The target was a Panacea domain-containing protein from Bacillales, possibly just one domain of it: MAYNAVNVASNIINNMHEKNLPLDHIKLQKLLYFFAVEYFKLNENFPFKQQIEKWKLGPVVRDVYNEYKFKGSSSIESPTVQFTFEDGIFKTSKIKSEELTYADEALLNEIIDKYGVLNSFRLVDITHEEDVWKEAKSKIEKREENLFYTNEDFNRIIGSTVNGE

The starting binder was a nanobody of 123 residues: QVQLQESGGGLVQAGGSLRLSCAASERTFRRYLMGWFRQAPGREREFLAQIMPKGRSTYYAESVKDRTTISRDNAKNTVYLEMNNLNADDTGIYFCAALGGLTLLRRGRFDYWGQGTQVTVSS

Folding the sequences together gives this model.
């Protein structure tokens, strides 16, 4: 059963805030991506309902981008609010966290502890050094859409870091 | 820290098969991506195969994929390499290796290596 990446984004935001670590929209996307790669290594399936796209500044989950794009360069300190219509009433509420399993929560904490302390430029650089992103670079520059990270891409990312050495 | 010990090497006749085993330390094995490499005298170490922690996904070097199988038994903390239709070019030291850390922050290669087991293919 796949997680909603927008809800996992709330897990990341709350965890980063609790640890007093600064978080912008670029870092949020990279932490989601790193979680997805490591999750895929351990579970051999993709963790999110949403796909991850190849953008100029690396991997992006579009739904998460759409929820946080109005923050611009501002720090994200809490999940954004959603406006919903429930039981005939217009409501606002913060986007809820996912109910992660114990193992997946531990993985997310490890990701945040290791990657969350790095600045956004270093995280982008890590993703730009992957052959999977480099091979798509010209299409990204031409603003082609729907450039997704596939299961084969994840296999290559994991394999290329350990293959041919 | 994982400790790795290869076994099953030795002299094999051309056209034959080999089955190597690599025993790993018990507590961490199932979280490790495992691989097999080999090195012939005077040549660089060559990647052969890798298998993901759960054992569902494998990846093989193109040069050997048609005659090579990697597998693992997580209950026995063991990874295996089977290779068929051996020839003299398959002679070398075969190593198993393990990677357990976060994929994207590491410096790129397997963290832990066995001592290797010699495989010699005779005509």
């Amino acid at each position: 059963m796949a997680y909603n990446a927008v809800n996992v984004a709330s897990n990341i935001i709350n965890n980063m805030h609790e640890k007093n670590l600064p978080l912008d929209h670029i870092k949020l996307q990279k932490l989601l991506y790193f979680f997805a790669v490591e999750y895929f290594k351990l579970n051999e399936n993709f963790p999110f309902k949403q796909q991850i796209e190849k953008w100029k500044l690396g991997p992006v989950v579009r739904d998460v981008y759409n929820e946080y794009k109005f923050k611009g360069s501002s720090s994200i300190e809490s999940p954004t609010v959603q406006f919903t219509f429930e039981d005939g009433i217009f409501k606002t509420s913060k986007i809820k966290s996912e109910e992660l399993t114990y193992a997946d929560e531990a993985l997310l904490n490890e990701i945040i502890d290791k990657y969350g302390v790095l600045n956004s430029f270093r995280l982008v650089d890590i993703t730009h050094e992957e052959d999977v992103w480099k091979e798509a670079k010209s299409k990204i520059e031409k603003r082609e859409e729907n450039l997704f990270y596939t299961n084969e891409d994840f296999n290559r990312i994991i394999g290329s870091t350990v293959n041919g050495e | 820290q994982v400790q790795l010990q290869e076994s099953g090497g030795g002299l094999v006749q051309a056209g034959g098969s080999l089955r190597l085993s690599c025993a790993a330390s018990e507590r961490t094995f199932r979280r490790y991506l495992m691989g097999w490499f080999r090195q012939a005298p005077g040549r660089e170490r060559e990647f052969l195969a890798q298998i993901m922690p759960k054992g569902r996904s494998t990846y093989y070097a193109e040069s050997v994929k048609d005659r090579t199988t990697i597998s693992r038994d997580n209950a026995k903390n063991t990874v295996y390499l089977e290779m068929n239709n051996l020839n003299a070019d398959d002679t070398g030291i075969y190593f198993c290796a393990a990677l357990g850390g976060l994929t994207l922050l590491r410096r790129g290669r397997f963290d832990y290596w066995g001592q290797g087991t010699q495989v010699t293919v005779s005509s």

The site was mostly helical. The binder's CDR2 loop lay against target K41, N43 and E44, while CDR3 reached target F34, V37, E38, Y115 and V162. Numbering is sequential along each chain and follows no antibody scheme. All structures and outcomes here were predicted, not measured.

The first variant combined Q50V, L104P and F110A. Binder Q50 had grazed target G159 and V162, and F110 had rested on V162. Binder L104 had packed against target F34, V37 and Y115, with backbone hydrogen bonds to E38 and Y115. Computed binding fell sharply, and no reliable pose emerged. Proline cannot donate a backbone hydrogen bond, making it a plausible culprit, though the changes were not separated.

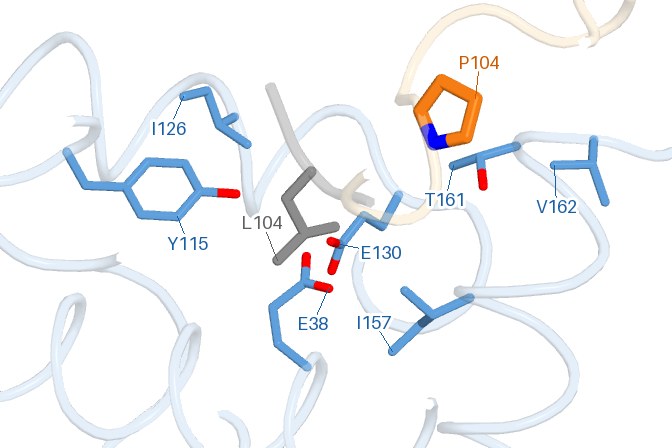
L104P is overlaid on the earlier pose near target E38, Y115 and I126, with the old side chain gray, the new one orange and target residues blue. These views use one predicted model apiece and draw its polar contacts as dashes; the discussion ignores those that don't recur across predictions.

G101I replaced a CDR3 glycine whose backbone hydrogen-bonded to target K41. Predicted affinity was far lower than for the starting design. The binder could not be placed with confidence, perhaps because a branched side chain lacked room or disfavored the backbone shape that glycine allowed.

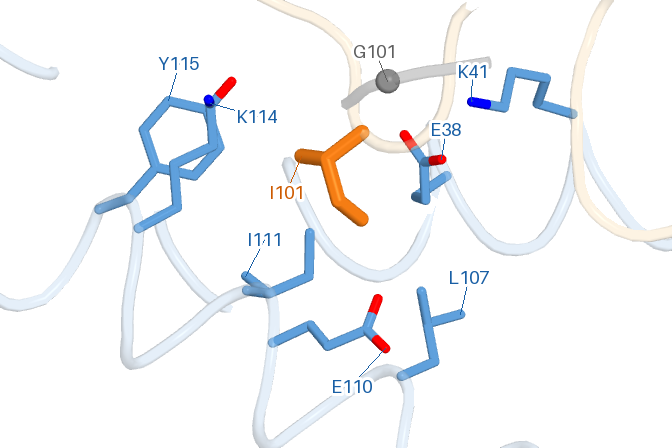
G101I is shown with target E38, K41, E110 and Y115.

F110Y added a hydroxyl to the CDR3 ring resting on target V162. It was predicted to strengthen binding, and this variant became the working design. Tyrosine kept the V162 contact, while binder K54 gained packing against target E44. The hydroxyl may have suited a partly exposed position, but the contacts offered no clear explanation.

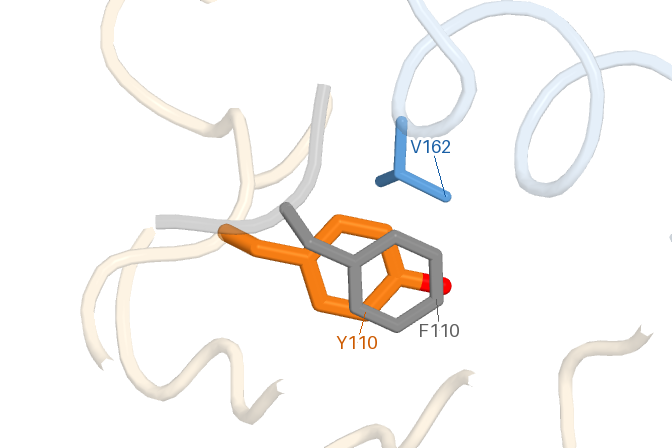
F110Y is shown beside target V162.

G101K, L102I and G108F came together in CDR3. Binder G101 had bonded to target K41, L102 had nestled among target E38, E110, I111 and K114, and G108 had skimmed target V162. The variant greatly underperformed the working design in silico and gave no dependable pose. Losing glycine 101 may have been enough, as it was earlier.

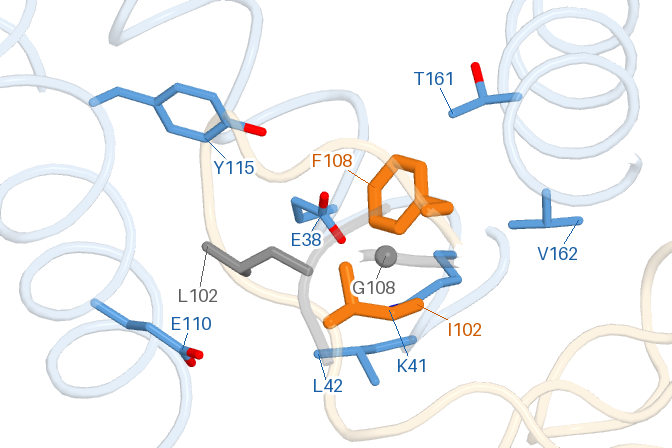
L102I and G108F are overlaid on the earlier pose near target E38, E110, Y115 and V162.

R56E reversed a charge in CDR2, where arginine had hydrogen-bonded to the backbone of target N43 and held target E44 through packing and a backbone bond. Computed binding went down steeply. Glutamate kept the E44 contacts but lost the N43 bond and brought two negative charges together. That repulsion probably contributed, despite a new salt bridge between binder R31 and target E110.

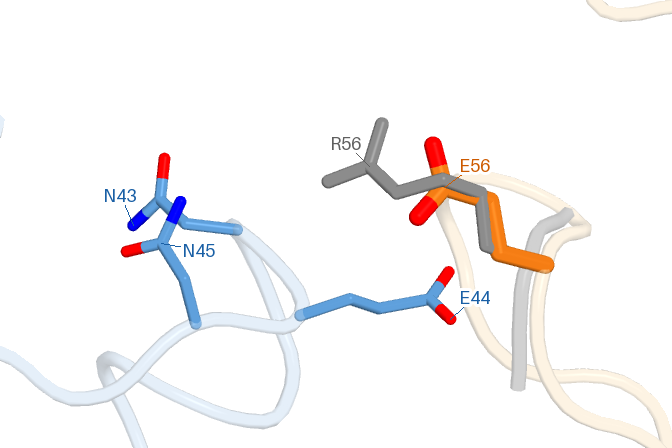
R56E is shown with target N43, E44 and N45.

Another variant carried G55L, G101R and L104I. The two glycine backbones had bonded to target E44 and K41, respectively, while the leucine had touched target F34 and V37 and bonded to E38 and Y115. The combination was expected to hurt badly. With no trustworthy pose, the cause stayed uncertain, although glycine 101 had again been replaced.

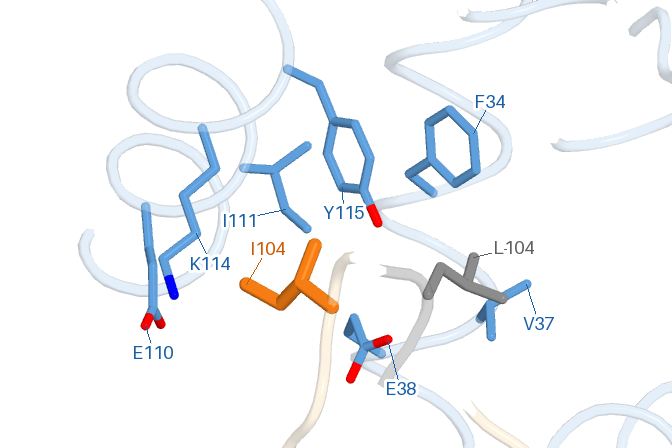
L104I is shown among target F34, V37, E38 and Y115.

M52G removed a CDR2 side chain that had lain against target F40, K41, E44, N155 and I158. Predicted affinity was higher, and the change joined F110Y in the working design. Glycine only brushed E44, and the pose shifted: binder L33 moved from target K41 to V162, binder P53 moved from target K41 to E44, and binder T103 gained a backbone bond to K41. Methionine, for all its contacts, may have held the binder in a less favorable position.

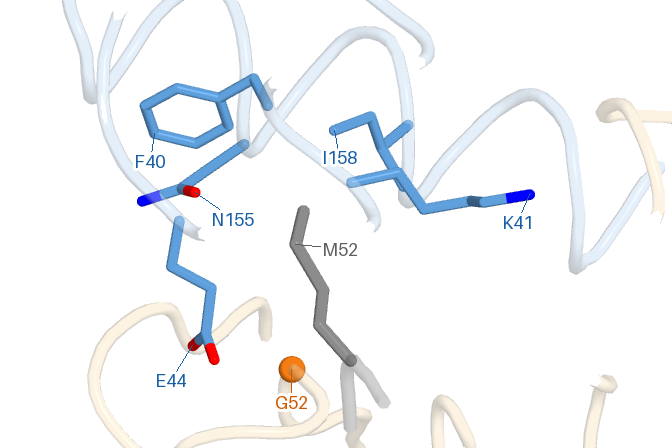
M52G is shown with target F40, K41, E44, N155 and I158.

T103I replaced the threonine whose backbone now bonded to target K41. Computed binding was essentially unchanged, so the change was not kept. Isoleucine packed against target K41, I158 and V162 and made a backbone bond to E38, while binder L105 lost its hold on E38. The gains and losses may have cancelled.

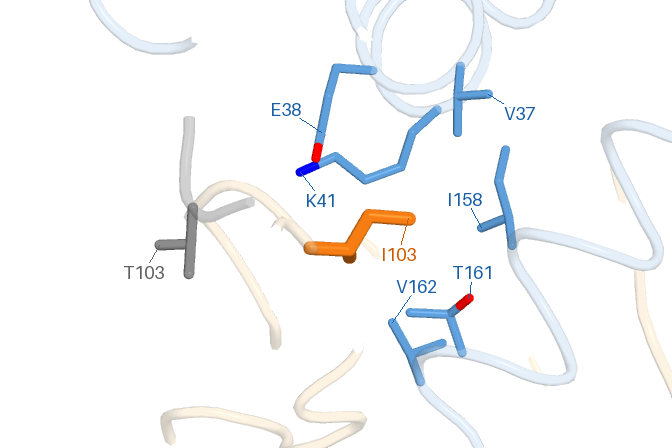
T103I is shown near target E38, K41, I158 and V162, with the old binder overlaid on the new pose.

L104F enlarged a side chain that, in the shifted pose, touched target E38, E110 and K114. It was predicted to weaken binding and was set aside. The ring reached target F34, V37, Y115, I126 and I157, but the pose moved, costing the backbone bonds from binder T103 to target K41 and from binder L105 to target E38. The hydrophobic packing apparently did not repay that rearrangement.

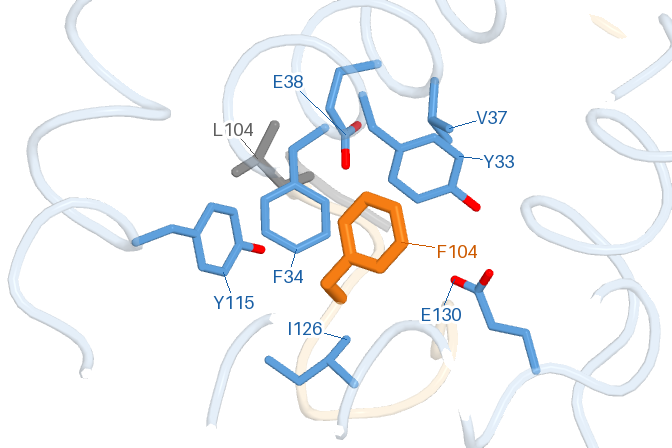
L104F is shown near target F34, V37, Y115 and I126, with the old binder overlaid on the new pose.

K54N, G55S and G101R followed. Binder K54 had leaned on target N43 and E44, both K54 and G55 had made backbone bonds to E44, and G101 had lightly touched target K41 and L42. Predicted affinity was much lower, with no convincing pose. Replacing two glycines could have strained the loops, but no single change could be blamed.

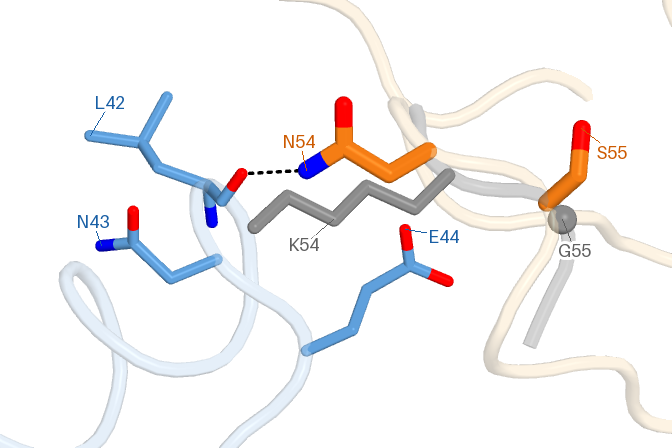
K54N and G55S are shown with target L42, N43 and E44.

R56Q, L99H and L105A spanned two loops. Binder R56 had bonded to target N43 and E44, and L99 had grazed target K41 and V162. Binder L105 had packed against target E38, K41 and I158, with backbone bonds to E38 and K114. Computed binding dropped far below that of the working design. In a shifted pose, histidine gained a hydrogen bond to K41, but glutamine lost the N43 bond and alanine only skimmed target I126. Those losses plausibly outweighed the gain.

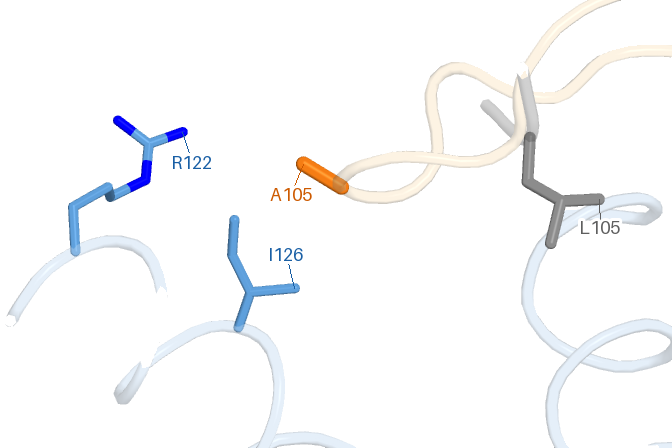
L105A is shown near target R122 and I126, with the old binder overlaid on the new pose.

R56K was then combined with T103I and L104F. The arginine had held target N43 and E44, the threonine had bonded to target K41, and the leucine had touched target E38, E110 and K114. This variant outperformed the working design in silico, and all three changes were carried forward. As the pose shifted, lysine hydrogen-bonded to target N45 and the E44 backbone. Isoleucine covered target I158, T161 and V162, while phenylalanine settled among target F34, V37, Y115, I126, I157 and T161. Neither CDR3 change had helped alone, so they may have supported each other, or lysine may have supplied the benefit.

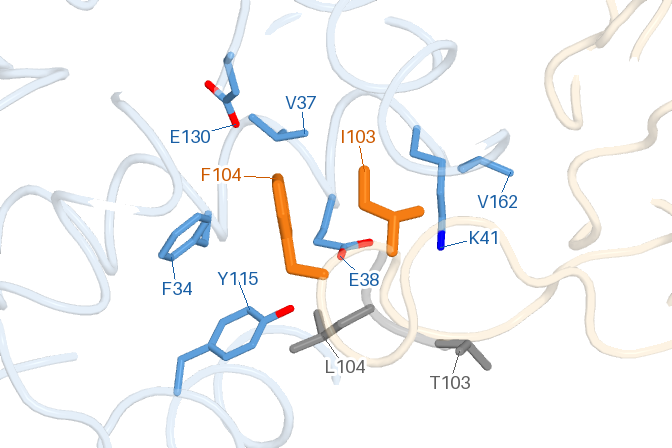
L104F and T103I are shown near target F34, E38, Y115 and V162, with the old binder overlaid on the new pose.

K54H, R107Q and R109E reduced the binder's positive charge. Binder K54 had touched target N43 and made a backbone bond to E44, R107 had lacked a steady partner, and R109 had scarcely reached target V162. Computed binding went up, and the working design took on all three. Histidine kept the lysine's contacts, packed against E44 and added a hydrogen bond to the backbone of target L42, while Q107 and E109 made no lasting target contact. The new bond, the altered charge or both could have been responsible.

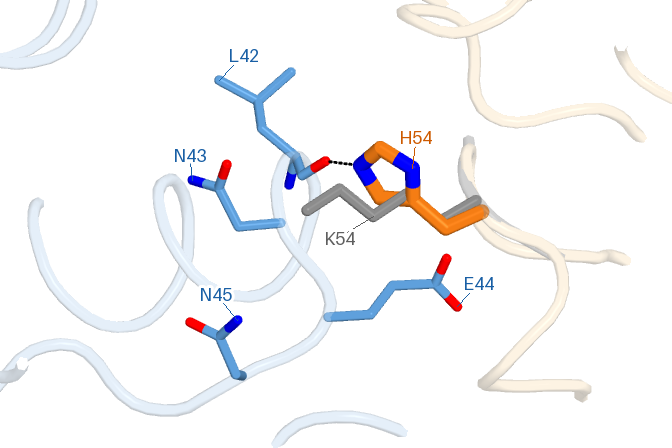
K54H is shown with target L42, N43, E44 and N45.

L99G removed a CDR3 side chain resting on target V162. The change was predicted to weaken binding greatly and left no reliable pose. Beyond covering V162, leucine may have supported the shape of the loop.

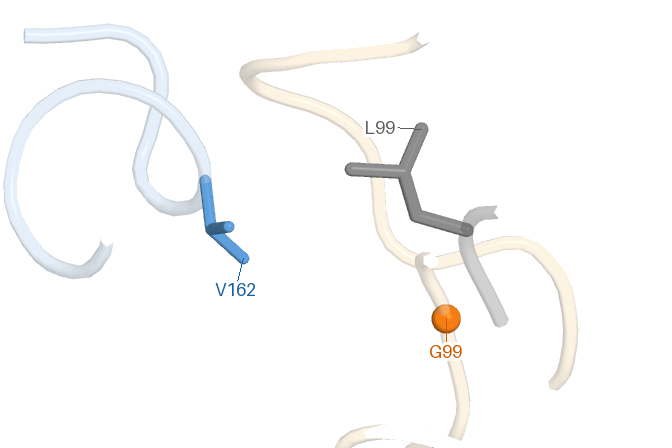
L99G is shown beside target V162.

F29S, H54L and F104L altered one residue in each CDR. Binder F29 had made no steady target contact, H54 had engaged target L42, N43 and E44, and F104 had occupied the hydrophobic patch around target F34. Predicted affinity was lower, so the working design stood. Binder L54 lacked the L42 bond, and L104 kept target F34, V37 and Y115 but lost I126, I157 and T161. Either loss could have mattered, as could an effect of S29 on loop shape.

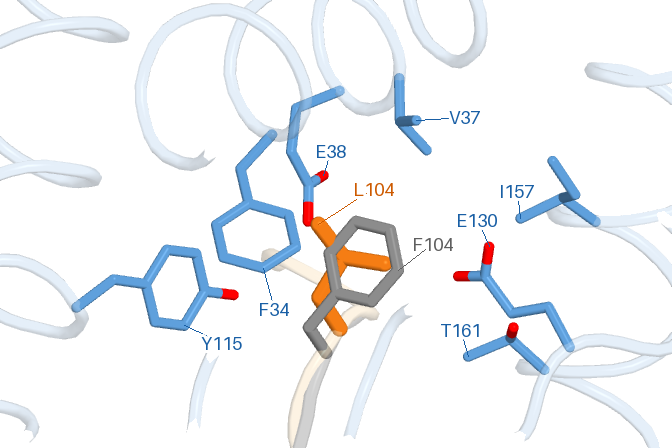
F104L is shown among target F34, V37, Y115, I157 and T161.

The best design carried M52G, K54H, R56K, T103I, L104F, R107Q, R109E and F110Y, and far outperformed the start in silico, with a confidently predicted interface: QVQLQESGGGLVQAGGSLRLSCAASERTFRRYLMGWFRQAPGREREFLAQIGPHGKSTYYAESVKDRTTISRDNAKNTVYLEMNNLNADDTGIYFCAALGGLIFLRQGEYDYWGQGTQVTVSS

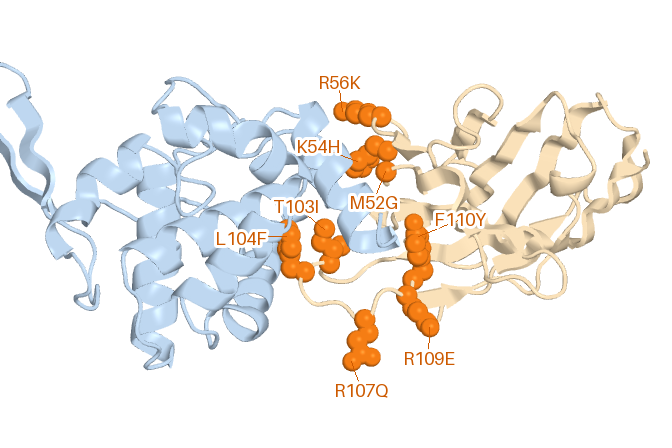
The final complex is shown with the target pale blue, the binder pale orange and side chains that differ from the start as orange spheres.

Overall, the predictions favored a binder with a polar CDR2 grip and a hydrophobic CDR3 surface. In CDR2, the backbone of binder residues 54 to 57 held target E44. Glycine was preferred to methionine at 52, and the best combination had a hydrogen-bonding histidine at 54 and a positive lysine at 56, though neither was tested alone.

In CDR3, they favored leucine at 99 and tyrosine at 110 against target V162, and glycine at 101 beside target K41. Binder L102 lay against target I111 and Y115, I103 against target I158 and V162, F104 in the patch around target F34 and V37, and L105 against target I126. The ring at 104 was favored only in company with I103 and K56. The changes to avoid, each expected to hurt badly, were a negative charge at binder position 56, a bulky side chain at 101 and removal of the side chain at 99.